A phenylalanine on one strand of the target, a DUF1934 domain-containing protein from Kandleria, marks a site where aromatic and aliphatic side chains lie among polar residues and loops. The starting design is a 72-residue minibinder with three helices. All structures and binding effects described here, however plausible, are computed rather than measured.

Target sequence: MRKKIYYKSLFDYGGQKDKIEYIELGTYIKEEEHQIRMSTKDGEMRIFYDDENVRLMHNQSMLRFKKGERILNHYKTVQGEIPLVSEVESLNHTKDTLRFIYHLYQGEAHVARVFLYVRMQEPGVYA

Starting binder sequence: MSETYLSPEEREKRRRKRRRIAREVLERSGPKTPSDALQALLEEFRSRKMPLSDMVLHELIRFIFDYFEAQQ

Folding the sequences together gives this model.
């Protein structure tokens, strides 16, 4: 289903905040889980979610999250791996919004707190 | 503050700066693993108060893999 997608993330790293915003025409599919897909100037983004789980994909990179659990994520190649631990602070969604706050860790070191907000609306008739 | 509000030229200038600093850090610290490399980069970015976002984080991870692939 085609949607106009408003994407905003706020990356809070050591007291510094950086914001990314996209407004793109994309797709939304709801089967067993919700799926948002959009193409941006910085690449393809996909978000899969339900009441407890999120998978955030940027191009070929993926972060996995589950409420109540710390999830170890690996970026692997033949040259090695980069482990990052993810943690859900809050996960709320409505028919047309997603509000997701999460933390990333490298070992015991806190990397960032991220606020992710997505809003979807019907595309314009002549857009 | 937000890179998404910058012109394409200013965004590219910031990207080049991030890559230059990342290369300097990895050459100076000589990390043995990609995980050590990310730790060094994040510590340097924090020290320099450079902006970090989900886009920048993925960019740094990609840079690290390219760095280690080049060393073979």
């Amino acid at each position: 289903m085609r949607k106009k997608i408003y994407y905003k993330s706020l990356f809070d790293y050591g007291g510094q905040k950086d914001k990314i915003e996209y407004i793109e025409l994309g797709t939304y599919i709801k089967e067993e889980e919700h799926q948002i897909r959009m193409s941006t100037k910085d690449g393809e983004m996909r978000i899969f979610y339900d009441d407890e789980n999120v998978r955030l994909m940027h191009n070929q990179s993926m972060l996995r999250f589950k409420k109540g659990e710390r999830i170890l994520n690996h970026y692997k190649t033949v040259q090695g791996e980069i482990p990052l631990v993810s943690e859900v602070e809050s996960l709320n969604h409505t028919k047309d919004t997603l509000r997701f706050i999460y933390h990333l860790y490298q070992g015991e070191a806190h990397v960032a707190r991220v606020f992710l907000y997505v809003r979807m609306q019907e595309p314009g008739v002549y857009a | 503050m937000s890179e998404t509000y910058l012109s394409p030229e200013e965004r590219e200038k910031r990207r080049r700066k991030r890559r230059r600093i990342a290369r300097e850090v990895l050459e100076r610290s000589g990390p043995k693993t990609p995980s050590d490399a990310l730790q060094a980069l994040l510590e340097e970015f924090r020290s320099r108060k450079m902006p970090l976002s989900d886009m920048v984080l993925h960019e740094l991870i990609r840079f690290i893999f390219d760095y280690f692939e080049a060393q073979q």

Each variant is compared with the parent sequence, meaning the best design up to that point. All mutations are in the binder.

## Variant 1

The first mutation is D to L at position 54, and it is predicted to help binding greatly. At the start of helix 3, aspartate hydrogen-bonds to target Y7 and rests against target F11. Leucine gives up the bond, keeps F11 and reaches target L63, while binder L52 gains a backbone hydrogen bond to target D18. This greasy patch probably suits a hydrocarbon better than a charge that must shed water. The mutation is carried forward.

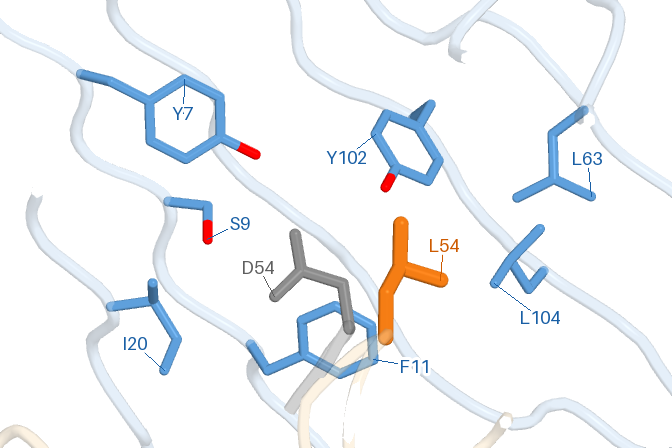
D to L at position 54, with the old side chain in gray, the new one in orange and target residues, including Y7, F11 and L63, in blue. Each close-up shows one of several predicted models, with close polar atoms joined by dashes; the description keeps to bonds found in a majority of the models.

## Variant 2

After R to E at position 46, the predicted affinity is lower. Either side chain reaches from helix 2 to target Y13 and G14, so local packing does not explain the loss. Farther away, binder F65 leaves target G80 and E81 and binder P34 meets target Q79, suggesting that the charge reversal shifts the binder. Arginine stays.

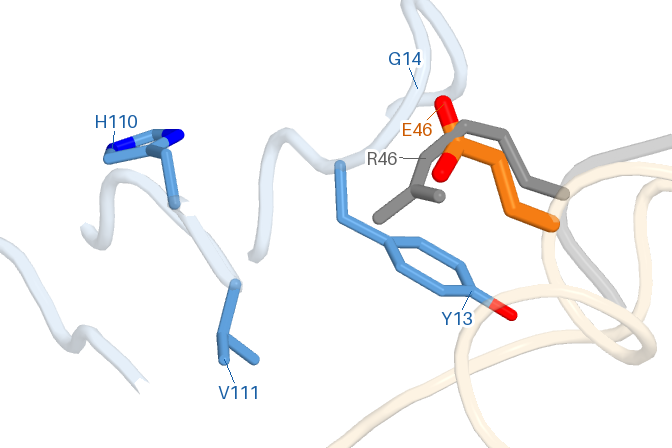
R to E at position 46, beside target Y13, G14, H110 and V111.

## Variant 3

The variant with R to L at position 62 and F to L at position 65 is expected to bind worse. In helix 3, L62 keeps target T77 but loses arginine's packing and hydrogen bond with target Q79. L65 still covers target Q79 through E81 but, unlike phenylalanine, misses target I82. Either loss could be responsible, and neither mutation is kept.

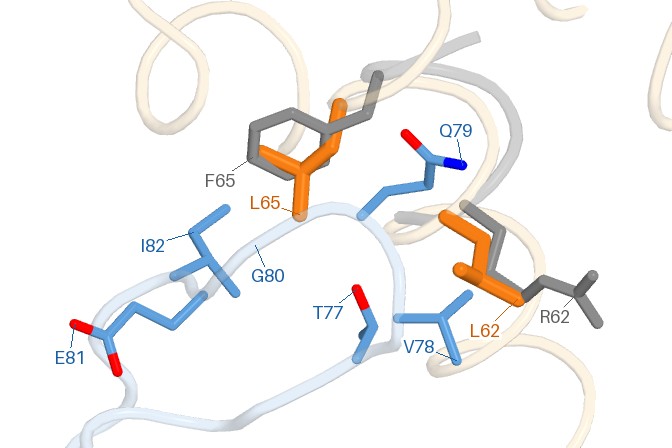
R to L at position 62 and F to L at position 65, along target T77 through I82.

## Variant 4

With M to S at position 50 and L to P at position 52, computed affinity is far below that of the parent sequence. In the parent's loop, M50 makes backbone hydrogen bonds to target Y13 and Q16, while L52 lies against target F11 and Y13 and bonds through its backbone to target D18. The variant cannot be placed reliably. Proline, rigid and lacking an amide hydrogen, may distort the loop, though the two effects are not separated. Both mutations are dropped.

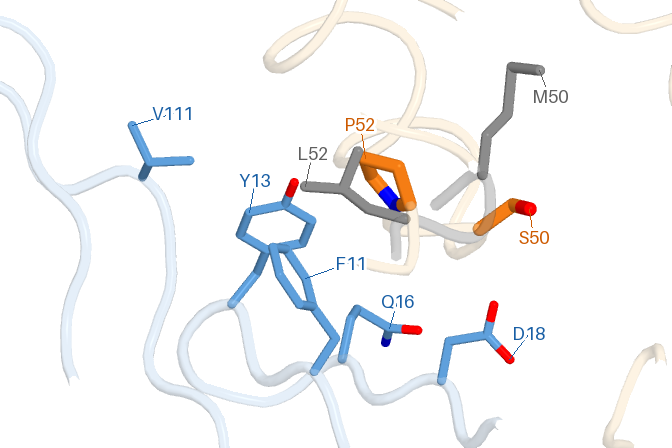
M to S at position 50 and L to P at position 52, near target F11, Y13, Q16 and D18.

## Variant 5

Next is H to I at position 58, which is predicted to hurt binding severely. This helix 3 histidine hydrogen-bonds to target S61 and Y75 and sits against target Y75 and T77. Isoleucine touches only S61. The spot appears to need a flat, polar ring, which a branched hydrocarbon cannot imitate, and histidine is retained.

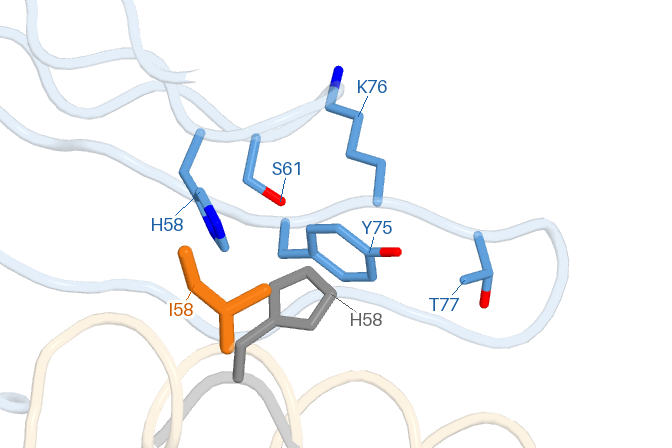
H to I at position 58, facing target S61, Y75 and T77.

## Variant 6

After L to G at position 57, modelled affinity is much lower. Leucine only grazes target L84 and L104, yet without it no dependable binding geometry emerges. Such light contacts hardly account for the result; glycine may instead destabilize helix 3 or leave a cavity in the binder. Leucine stays.

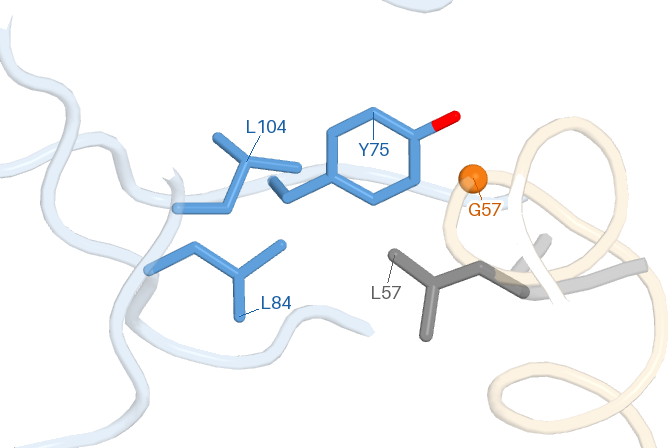
L to G at position 57, laid onto the parent's pose, near target Y75, L84 and L104.

## Variant 7

The variant with M to L at position 55 and R to E at position 62 is predicted to bind better. L55 keeps methionine's contact with target D42 and adds target I20. E62 still touches target T77 but loses arginine's interactions with target Q79, and binder T4 and R11 lose packing against target E21 and K41, respectively. The new hydrophobic contact may outweigh these losses, but neither helix 3 mutation is tested alone. Both enter the parent sequence.

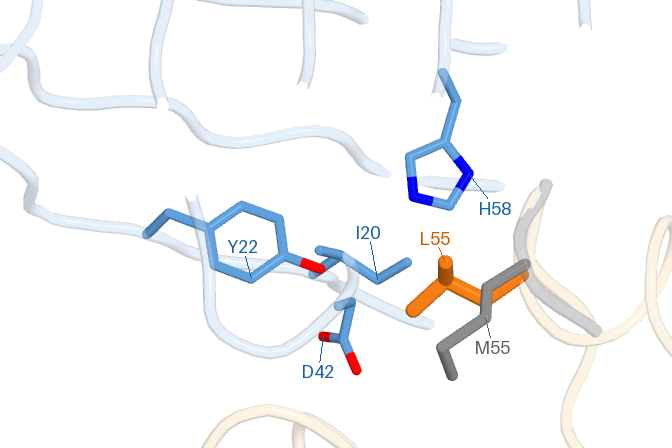
M to L at position 55, among target I20, Y22, D42 and H58.

## Variant 8

For Y to D at position 5, computed affinity is higher than for the parent sequence. In the N-terminal loop, tyrosine touches and hydrogen-bonds to target E21, whereas aspartate merely puts a like charge nearby, which does not explain a gain. The benefit may arise elsewhere: binder S35 gains a hydrogen bond to target Q106 and binder F45 a backbone bond to target Y13, although binder K49 loses its backbone bond to target Q16. The mutation is carried forward.

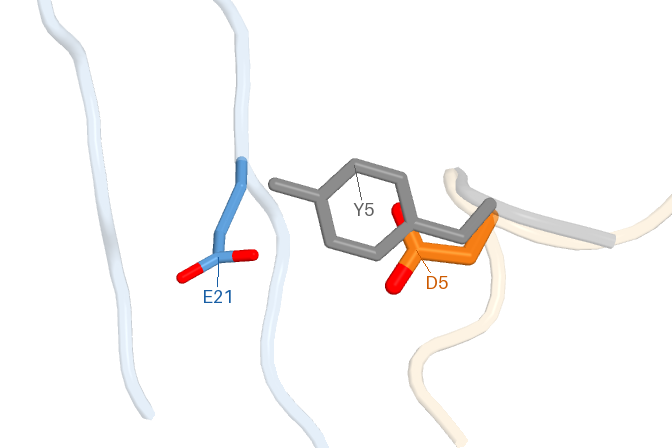
Y to D at position 5, next to target E21.

## Variant 9

Consider S to E at position 2 with L to N at position 55, a pair predicted to weaken binding sharply. Position 2 touches target K19 either way. N55 gives up target I20 and forms hydrogen bonds to target Y22, D42 and H58. These bonds may not repay the cost of burying an amide, although E2 could also contribute, since nearby binder T4 loses its bond to the backbone of target E21. Neither mutation is kept.

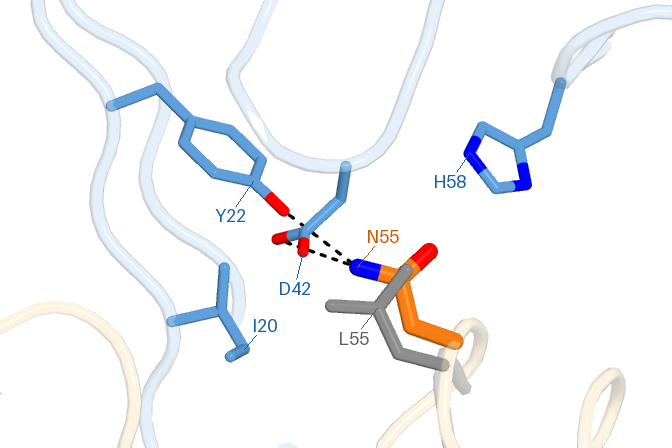
L to N at position 55, among target I20, Y22, D42 and H58.

## Variant 10

After L to F at position 54, the expected affinity is about the same. Phenylalanine retains target F11 and L63 and extends to target Y75 and L104. The patch seems to reward hydrophobic character, with room for a ring but no clear return on the added bulk. Leucine remains.

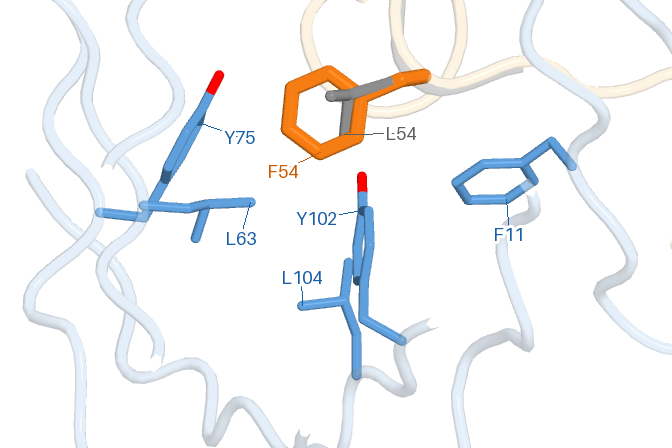
L to F at position 54, with target F11, L63, Y75 and L104.

## Variant 11

The variant with E to K at position 3 and I to G at position 61 is predicted to bind far worse. In the parent, E3 lies near the like charge of target D18, and I61 nestles against target Y75, T77 and I82. The variant yields no trustworthy complex. Lysine should ease the repulsion, so lost packing and a looser helix 3 are the likelier, though unproven, causes. Both mutations are discarded.

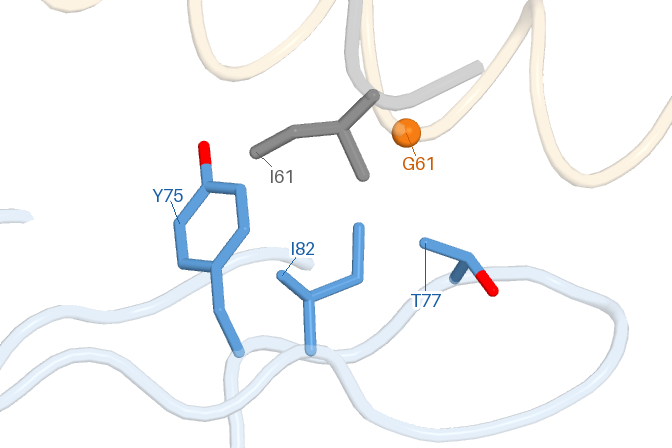
I to G at position 61, opposite target Y75, T77 and I82.

## Variant 12

With S to P at position 53, modelled affinity falls far below that of the parent sequence. Proline keeps serine's contact with target I20 and adds target D18, but hydrogen bonds from binder S35 to target Q106 and from binder F45 to target Y13 disappear. Serine directly precedes helix 3, where its small polar side chain may cap the helix and set the loop's shape. It is retained.

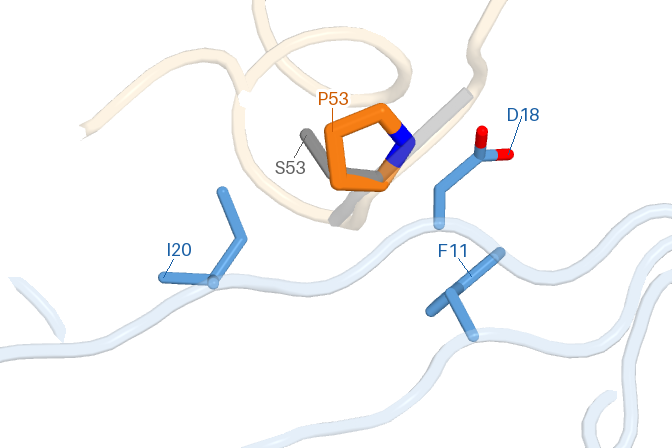
S to P at position 53, near target F11, D18 and I20.

## Variant 13

Here S to E at position 53 accompanies H to I at position 58, and predicted binding suffers heavily. The parent's S53 touches target I20, and its H58 engages target Y75 and T77; the variant's placement is too uncertain to assign contacts. Isoleucine alone is already costly in variant 5, so the effect of glutamate is unknown. Neither is adopted.

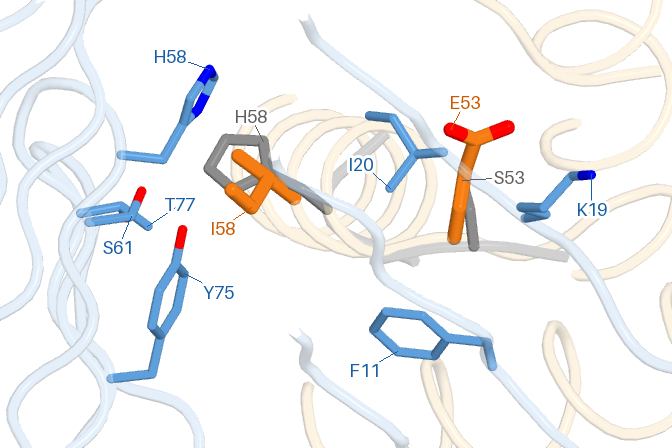
S to E at position 53 and H to I at position 58, with target I20, Y75 and T77.

## Variant 14

After K to Y at position 49, computed affinity is essentially unchanged. Lysine only brushes target Q16, while tyrosine lies against target G15 and Q16. This contact between loops is probably too peripheral to add much, and lysine stays.

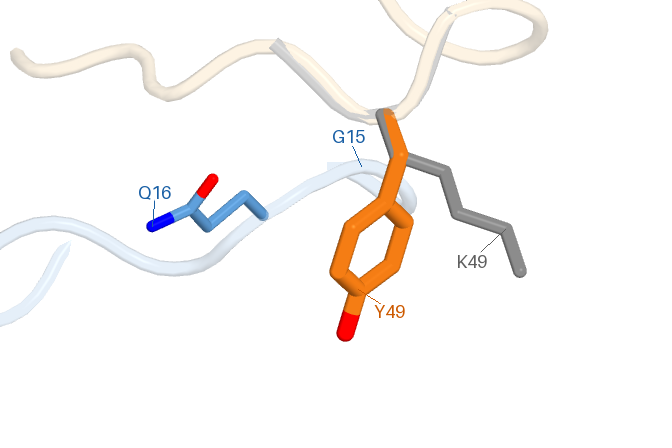
K to Y at position 49, beside target G15 and Q16.

## Variant 15

The variant with S to Y at position 53 is expected to bind much worse. Tyrosine keeps target I20 and adds target F11, but contacts rearrange elsewhere, and binder S35 again loses a hydrogen bond to target Q106. As with proline, extra packing apparently cannot replace serine's fit at the start of the helix. The mutation is dropped.

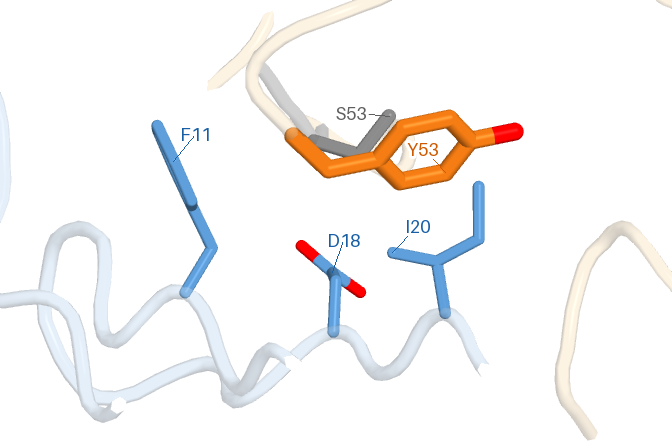
S to Y at position 53, near target F11, D18 and I20.

## Variant 16

For M to H at position 50 with E to Q at position 62, predicted affinity is lower than for the parent sequence. H50 loses methionine's backbone hydrogen bond to target Y13 and scarcely reaches target Q16. Q62 keeps target Q79 and trades packing against target T77 for a hydrogen bond. Binder F45 also loses its bond to target Y13, so a looser hold there is a plausible cause, though neither mutation is isolated. The parent sequence stands.

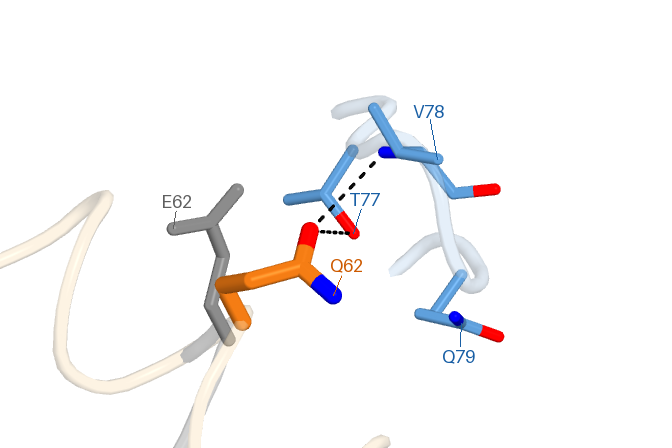
E to Q at position 62, with target T77, V78 and Q79.

## Variant 17

Next, L to G at position 55 is paired with E to R at position 62, and modelled binding is greatly impaired. G55 loses target I20 and D42 and only skims target H58. R62 makes no stable contact where glutamate touches target T77 and Q79. Because earlier parent sequences tolerate arginine, glycine is the stronger suspect. Neither mutation is kept.

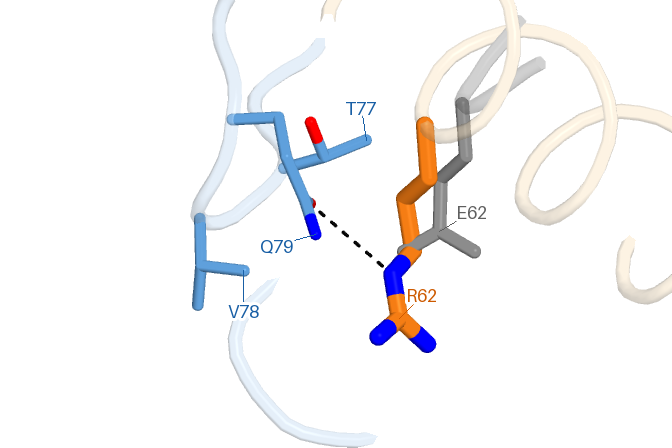
E to R at position 62, with target T77, V78 and Q79.

## Variant 18

After P to I at position 34, the predicted affinity is similar. In helix 2, isoleucine turns proline's glancing contact with target I82 into real packing. Meanwhile binder S35 loses its backbone hydrogen bond to target Q106 and binder D66 its packing with target Q79, which may cancel the gain. Proline remains.

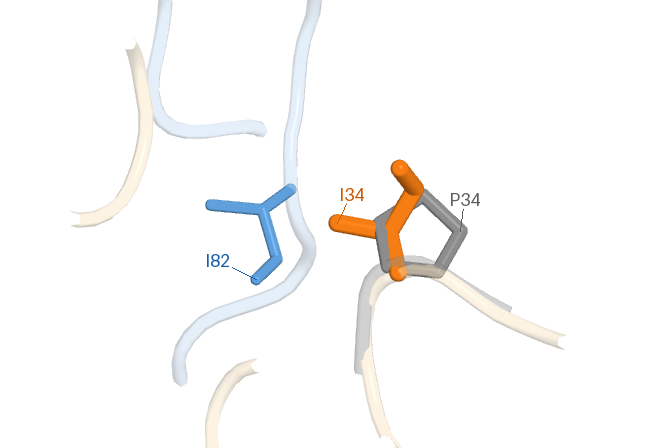
P to I at position 34, next to target I82.

## Variant 19

The variant with T to E at position 4 and L to G at position 55 is computed to bind far worse. E4 preserves threonine's hydrogen bonds to target E21 and K41, but exchanges packing against target I20, Y22 and K41 for contact with the like-charged E21. G55 has no lasting target contact. Both positions thus release target I20, which may explain the loss, and both mutations are rejected.

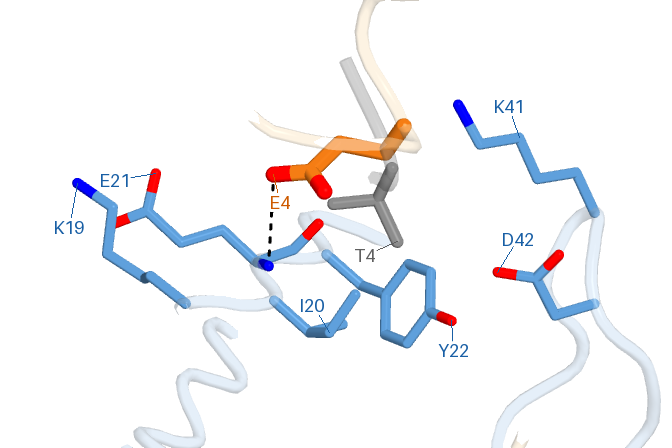
T to E at position 4, near target I20, E21, Y22 and K41.

## The resulting design

Variant 8 is the best overall and is predicted to bind far better than the start. It carries Y to D at position 5, D to L at position 54, M to L at position 55 and R to E at position 62.

Final binder sequence: MSETDLSPEEREKRRRKRRRIAREVLERSGPKTPSDALQALLEEFRSRKMPLSLLVLHELIEFIFDYFEAQQ

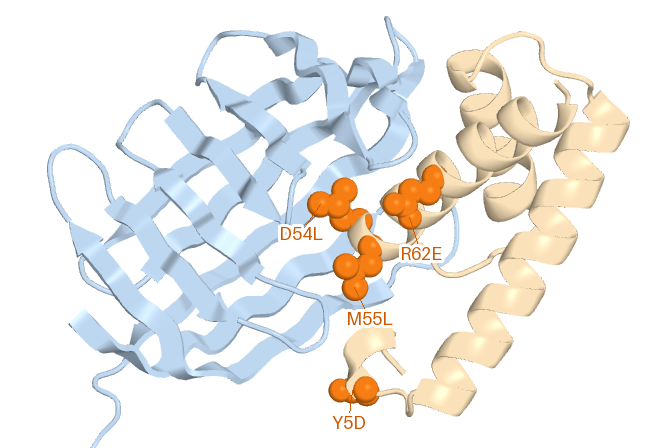
The whole final complex, with the target in pale blue, the binder in pale orange and side chains that differ from the start as orange spheres.

## What the target favors

The predictions favor an interface carried by helix 3 and the loop before it. Binder position 54 needs a hydrophobe, leucine or phenylalanine, against target F11 and L63. Histidine suits position 58, where it both packs and hydrogen-bonds with target Y75. Serine at 53 and leucine at 57 probably maintain the binder's shape. Arginine is preferred to glutamate at 46, where it bonds to the target backbone in the final model, and aspartate to tyrosine at 5, for reasons that remain unclear.

Paired mutations, which give less certain evidence, support leucine at 55 against target I20, leucine at 52 against target F11 and Y13, and isoleucine at 61 against target Y75 and I82. Glutamate at 62 is at least tolerated.

The predictions argue against glycine in helix 3, aspartate at 54, isoleucine at 58, and proline or a bulky ring at 53. Extra contacts alone are a poor guide: larger side chains at 34 and 49 bring no clear predicted gain, and the new hydrogen bonds of asparagine at 55 accompany a large predicted loss.